Antibody swaps against a DUF4402 domain-containing protein

The target was a DUF4402 domain-containing protein from Gammaproteobacteria: MSIQFSSGLRDHLLISGSFKSALDGGVIRIYAGTMPATANADSSSLTVLCTISLDATGTGLTWGSTVTAGILSKNTAEVWRGLIANTGTATFFRFMAISDTGAASTTDKRVQGTIGLVGADLNFSNVNLVAGDYRVIGSLNVTLPMV

We started from this antibody Fv, numbered sequentially along each chain: VH: QVQLVQSGAEVKKPGSSVKVSCKASGGTLSNHPVSWVRQAPGQGLEWMGWIVASSGAANYAQKFQGRVIITADESSNTAYMELNSLKSEDTAVYYCAKELTKTLGGSEYYTYIGLGIWGQGTMVTVSS VL: DIVLTQTPLSLPVSLGDQASISCRSSQSHLPGNGYSNVHWYLQKPGQSPKLLIYKVSNRFSGVPDRFSGSGSGTDFTLKISRVEAEDLGVYFCSQLQEPDIITFGAGTKLELK

Co-folded model of the target and the binder:
């Protein structure tokens, strides 16, 4: 499964600016349940297990300022972590603005991908999250393929 | 073993500011929070906010939002708490305290153990 | 913010008594078993607080086994099976909520009758 971009993000990349300028200041929401078919689709009724922010402060995350071989990575100076709010099985994530409720939208800028043990867009060593513990995202990469 | 050593007692006038320091030794402040907690004479503990020294990210209790500034200098291994517009009710002992964590597996899972390392406290007296 | 209500505020005891201190959270969305971020601290006179119990029921390093914690949902309890003179002081519960906001209960003073 490939990482998905919302329509708002795709439009931004074509006419407004960069991936980094679209998404910096956002958070990662980790969900339980069935991943919506697209990043435009409503996720606001699904359970958010954990919100990843800068050092779990609620402060937005930034992407790295350099690209290597067409790959943009998380800012390596940052710790991307969150306090797990709800116990459950992580199935997918969205990188999205703090103010984005997850409602159906063609204008919000979102990245959506699967979570799993292996072969997912974001691999966790354990997908069973327990409320009160901390989750860290050590790496997250996006690319625009050459061919 | 990490130890936290705070700056000395201060006497301040109403309307002024105070800045208390908290220096770590025997380890670094690292990427885990250092909290500031105050205790007025005869009263309970009141969490003010915290900072992560490596990123400068900070968070504040609603009561202190706008009056407190928490900072850190990673190179000197020191956290700071500055409280502005002091009032007599700000007379208290101010503590810094460091979060302890326990890994649950790998670098990506851990749990919070709580504020396990405390500074000695700094008495701040606000009187006219 | 979550409010923690401790009862009693003062607990007079004789040495050797069992003591029980209650902490009630204003919200139930925190986990209520051994994974909940509800902690207990003891502050002896003239000292900084010291961590006693973390995540409801886990004793911190060096804490005697006469201390035990329990609870779930909104209700949490610290018990001391046989109070010793070194146990006198003020006990605080605390909790962590997202985003990393810490709150304390008002404290319970454990003191001799």

Every structure and outcome here was a prediction about the interface, untested by experiment.

The first trial paired heavy-chain Y109N in CDR-H3 with light-chain Y35F in CDR-L1, and scored below the starting design, our incumbent. The heavy-chain tyrosine had rested against target N126, while the light-chain one had grazed target A131 and G132. The variant could not be placed reliably, and either the lost ring or the lost hydroxyl might have mattered.

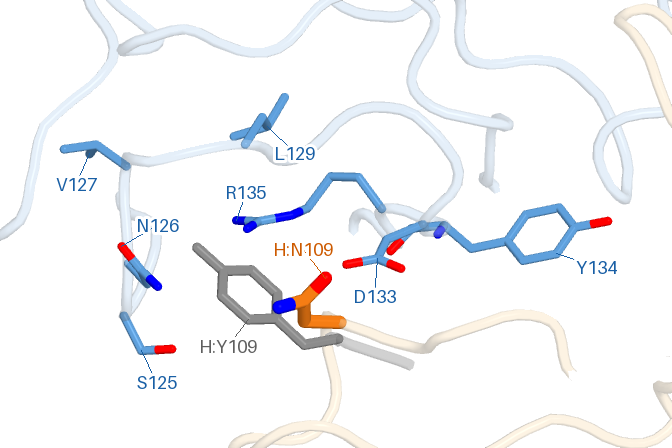
Heavy-chain Y109N, old side chain gray and new orange, with target residues including N126, D133 and R135 in blue. The close-ups each come from a single predicted structure, whose polar contacts are dashed; the description keeps to bonds found in a majority of the models.

Next, heavy-chain V52Y and Y110H with light-chain P31I scored far below the incumbent. Heavy-chain V52 had leaned on target D55. Heavy-chain Y110 had hydrogen-bonded to target R81, paired backbones with target Y134, and packed against target Y134 and V136. No dependable pose emerged; the smaller histidine perhaps could not cover that patch, though its effect was not isolated.

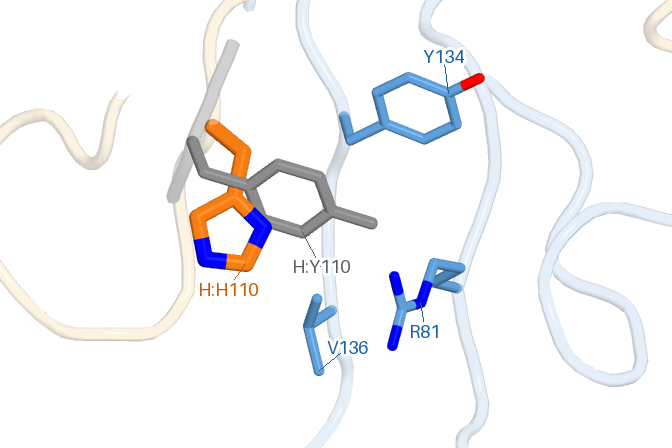
Heavy-chain Y110H with target R81, Y134 and V136.

Light-chain P31L, alone, scored about level with the incumbent and was not kept. This CDR-L1 proline had made no lasting contact, and leucine only brushed target A85, suggesting little surface for it to bury. Elsewhere, light-chain D100 gained packing against target A56, and heavy-chain N31 lost its packing against target V79.

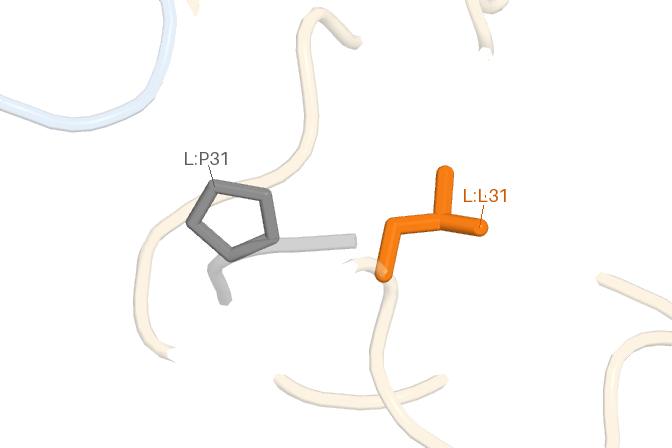
Light-chain P31L, with the old binder laid onto the new pose.

Heavy-chain L104I and Y110K together scored far below the incumbent. The leucine had lain against target D133, and the new complex was too uncertain to read. Lysine would remove an aromatic face and bring positive charge near target R81, a plausible penalty, although the isoleucine may have contributed.

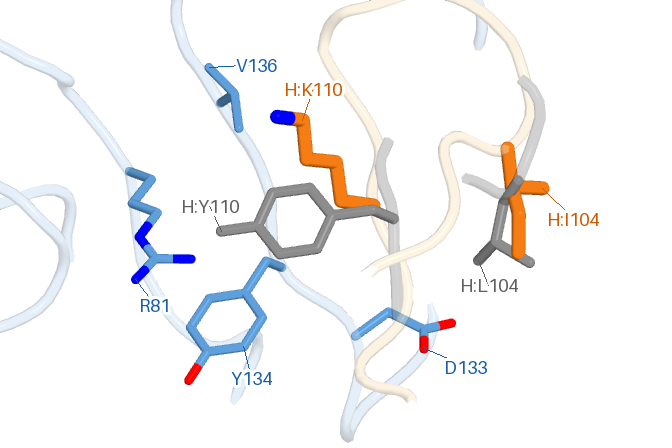
Heavy-chain Y110K and L104I with target R81, D133, Y134 and V136.

A trial of heavy-chain E108P with light-chain P31G and P99G scored far below the incumbent. Heavy-chain E108 had shared a backbone hydrogen bond with target V136, and light-chain P99 had skimmed the target loop around T57. No clear pose remained. Proline lacks an amide hydrogen and may have spoiled the strand pairing, while the glycines may have loosened their loops.

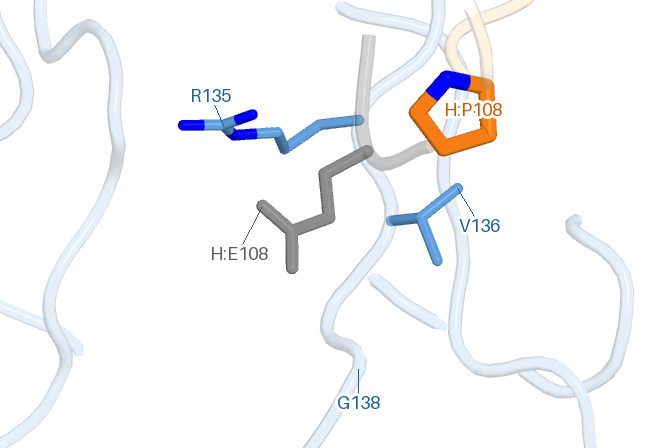
Heavy-chain E108P, laid onto the earlier pose, with target R135, V136 and G138.

Combined with light-chain P99I, heavy-chain Y110K scored below the incumbent. With no trustworthy placement, the tyrosine's lost contacts were again a suspect. The drop was milder than in the earlier lysine trial, so the accompanying swaps apparently mattered too.

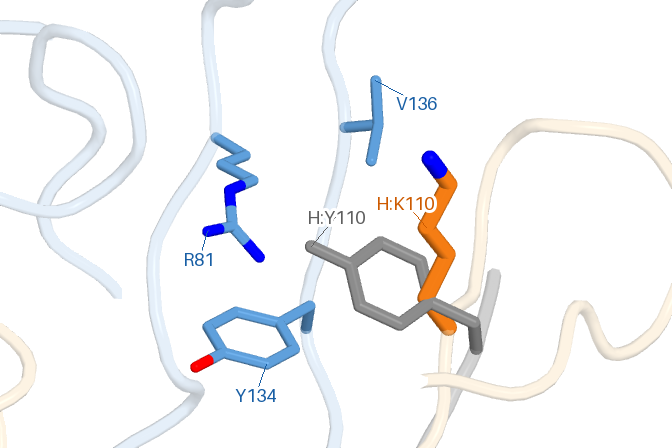
Heavy-chain Y110K with target R81, Y134 and V136.

Then came heavy-chain Y112G, which scored far below the incumbent. This CDR-H3 tyrosine had packed against target Y134; glycine left no side chain to do so, and the antibody found no settled position. As a lone swap, it showed that the position mattered, probably through ring packing, loop stiffness or both.

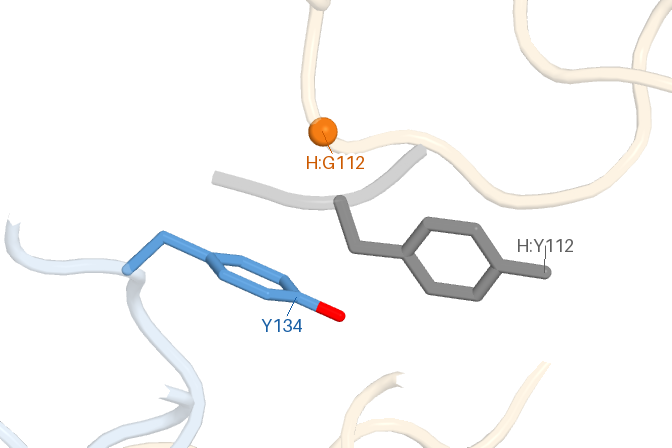
Heavy-chain Y112G, laid onto the earlier pose, with target Y134.

Heavy-chain E99I, at the base of CDR-H3, scored far below the incumbent. The glutamate had no consistent target contact, yet without it the pose became uncertain. The contacts did not explain this, though the residue may have supported the loop's shape.

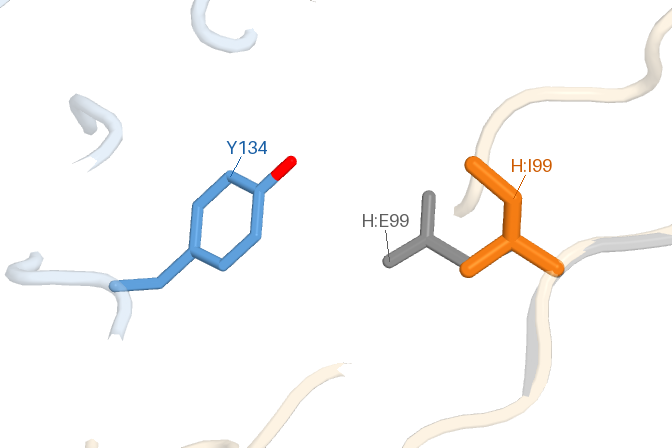
Heavy-chain E99I, laid onto the earlier pose, with target Y134.

Heavy-chain S107P, in the same loop, scored above the incumbent and replaced it. Serine and proline both merely grazed target V136. Elsewhere, target R81 gave up hydrogen bonds to heavy-chain N31 and H32 and formed a salt bridge with light-chain D100. Proline may have steadied the loop just before the stretch that paired with the target strand.

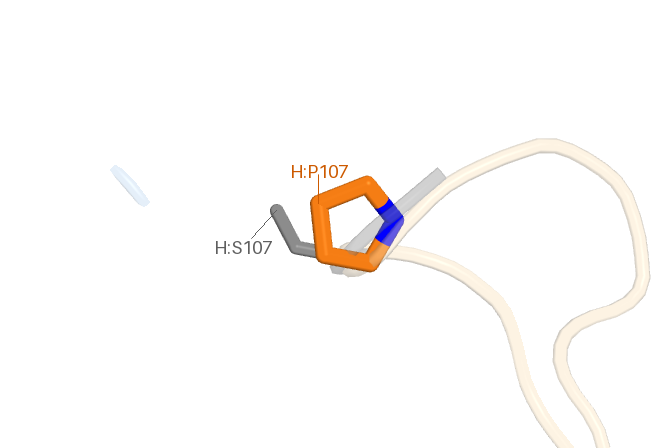
A close view of heavy-chain S107P.

On that background, heavy-chain P33R, S55Y and Y110V scored far below the incumbent. The proline had sat lightly against target R81, and the serine had hydrogen-bonded to target D55. Charge repulsion from arginine, crowding by the new tyrosine and valine's short reach were all possible, with no credible pose to separate them.

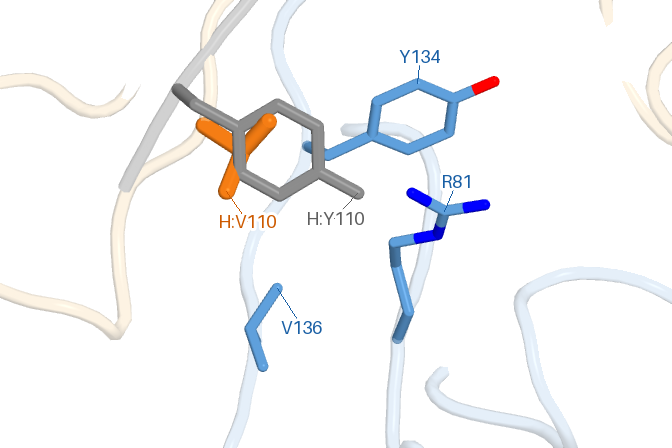
Heavy-chain Y110V with target R81, Y134 and V136.

Light-chain P31D, Y35G and V56I scored above the incumbent, and all were carried forward. The proline had by now packed against target A131; aspartate lightly touched that residue and target A85, N86 and T87. Glycine, like the tyrosine, made only glancing contacts, and light-chain position 56 made no steady ones. New backbone hydrogen bonds joined light-chain G32 to target A85 and light-chain G34 to target G132. Perhaps a slimmer, more pliable CDR-L1 fitted closer, but no single swap could take the credit.

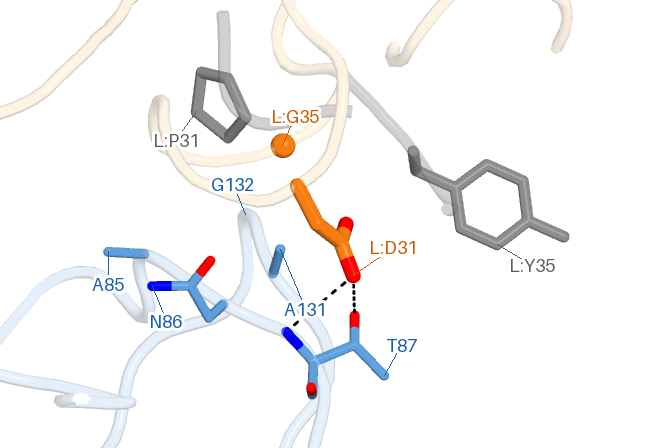
Light-chain P31D and Y35G, the old binder laid onto the new pose, with target A85, N86, T87, A131 and G132.

With heavy-chain N31Y and P107A plus light-chain G34S, the design scored far below the incumbent. Heavy-chain N31 had only brushed target V79, but the other swaps removed the helpful proline and the glycine bonded to target G132. The pose was unresolved. Serine may have disfavored a backbone shape open to glycine, though any of the swaps could have contributed.

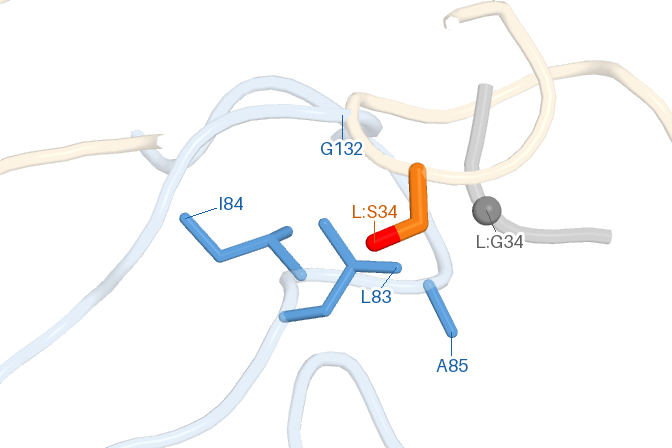
Light-chain G34S, laid onto the earlier pose, with target L83, I84, A85 and G132.

In CDR-H2, heavy-chain V52I and A58T scored above the incumbent, and both were kept. Isoleucine packed against target D55 as valine had, and threonine, like alanine, just reached target T57. Light-chain E98 gained packing against target L83. Slightly larger side chains may have adjusted how the antibody sat, but the local contacts did not explain the gain.

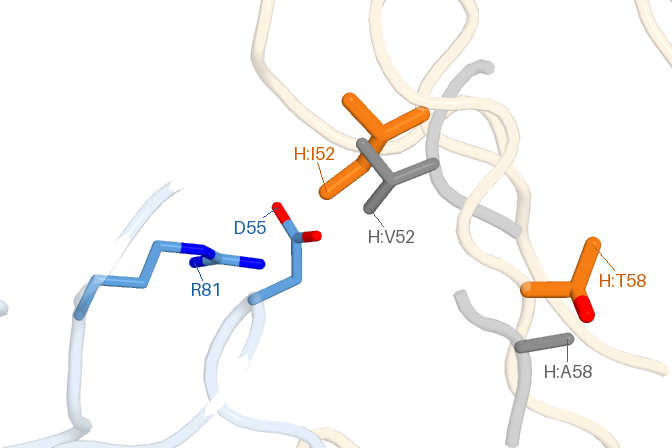
Heavy-chain V52I and A58T with target D55 and R81.

The combination of heavy-chain W50L, Y110A and Y112E scored far below the incumbent. The tryptophan had packed against target T57, and both tyrosines against target Y134. No convincing complex was predicted, probably because so much aromatic surface went at once.

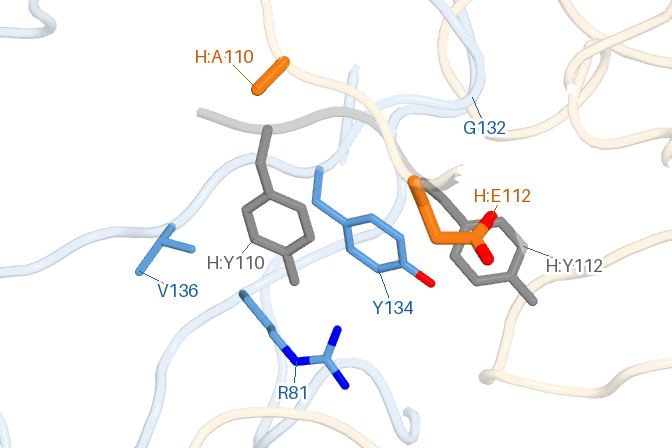
Heavy-chain Y110A and Y112E, laid onto the earlier pose, with target R81, G132, Y134 and V136.

Light-chain G35K with L96D scored far below the incumbent. The glycine had grazed target A131, and the CDR-L3 leucine had rested on target Y134. Neither replacement held a contact, the pose shifted, and heavy-chain W50 and A57 lost their packing against target T57 and D55. Aspartate probably suited the target's aromatic ring poorly, and lysine may have been awkward in the reworked CDR-L1.

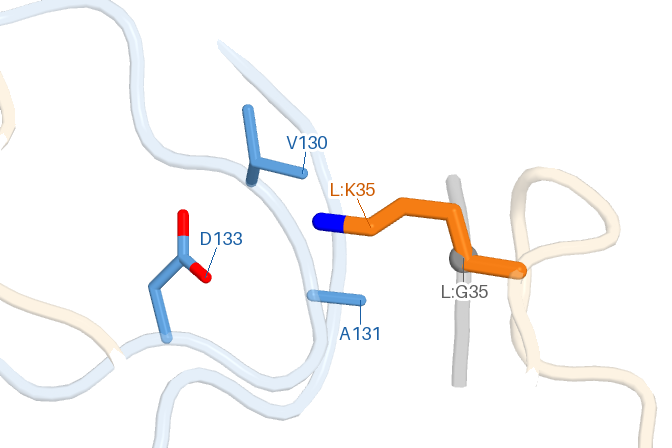
Light-chain G35K with target V130, A131 and D133.

Light-chain N37I, in CDR-L1, scored far below the incumbent. Asparagine had hydrogen-bonded to the backbone of target G132, whereas isoleucine packed against target L83 and G132. Light-chain K55 and D31 also lost their hydrogen bonds to the target backbone at G132 and T87. The new packing apparently could not repay the polar contacts it cost.

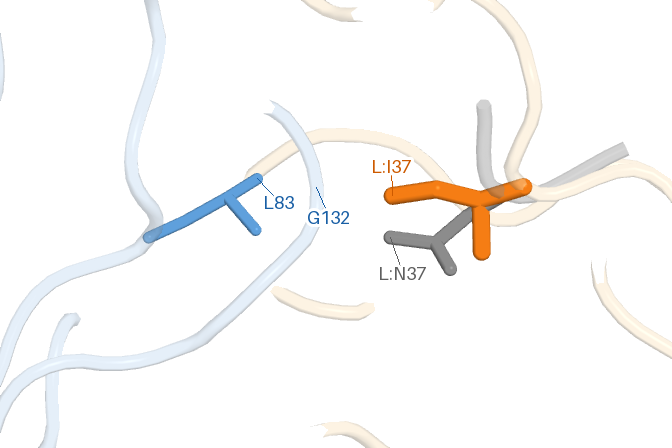
Light-chain N37I with target L83 and G132.

The best design overall carried heavy-chain V52I, A58T and S107P with light-chain P31D, Y35G and V56I. It scored far above the start, and its interface was predicted with confidence.

Its sequence was: VH: QVQLVQSGAEVKKPGSSVKVSCKASGGTLSNHPVSWVRQAPGQGLEWMGWIIASSGATNYAQKFQGRVIITADESSNTAYMELNSLKSEDTAVYYCAKELTKTLGGPEYYTYIGLGIWGQGTMVTVSS VL: DIVLTQTPLSLPVSLGDQASISCRSSQSHLDGNGGSNVHWYLQKPGQSPKLLIYKISNRFSGVPDRFSGSGSGTDFTLKISRVEAEDLGVYFCSQLQEPDIITFGAGTKLELK

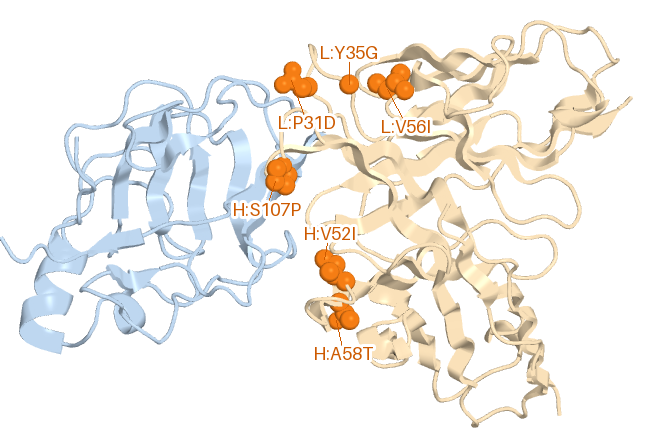
The whole final complex, target pale blue and binder pale orange, with side chains that differ from the start as orange spheres.

So what did this target want? The predictions favored a CDR-H3 running along the target strand, with the backbones of heavy-chain E108 and Y110 bonded to target V136 and Y134. Around target Y134 they favored aromatic or hydrophobic side chains: heavy-chain Y110 and Y112 and light-chain L96, of which only Y112 was tested alone. Heavy-chain Y109 ended up against target I84, L129, D133 and R135, while nonpolar heavy-chain W50, I52 and A57 covered the target loop at D55 and T57.

Around that core, the predictions favored matched polar partners: light-chain N37 for the backbone of target G132, light-chain K55 and heavy-chain T111 for target D133, light-chain D100 for target R81, and light-chain D31 for target T87. The gains came at the margins, from proline at heavy-chain 107 and from grouped swaps mainly in CDR-L1 and CDR-H2. The predictions argued against stripping the central aromatics, putting proline within the paired stretch, adding charge at light-chain 35 and 96 together, or replacing light-chain N37 or heavy-chain E99 with a hydrophobic side chain such as isoleucine.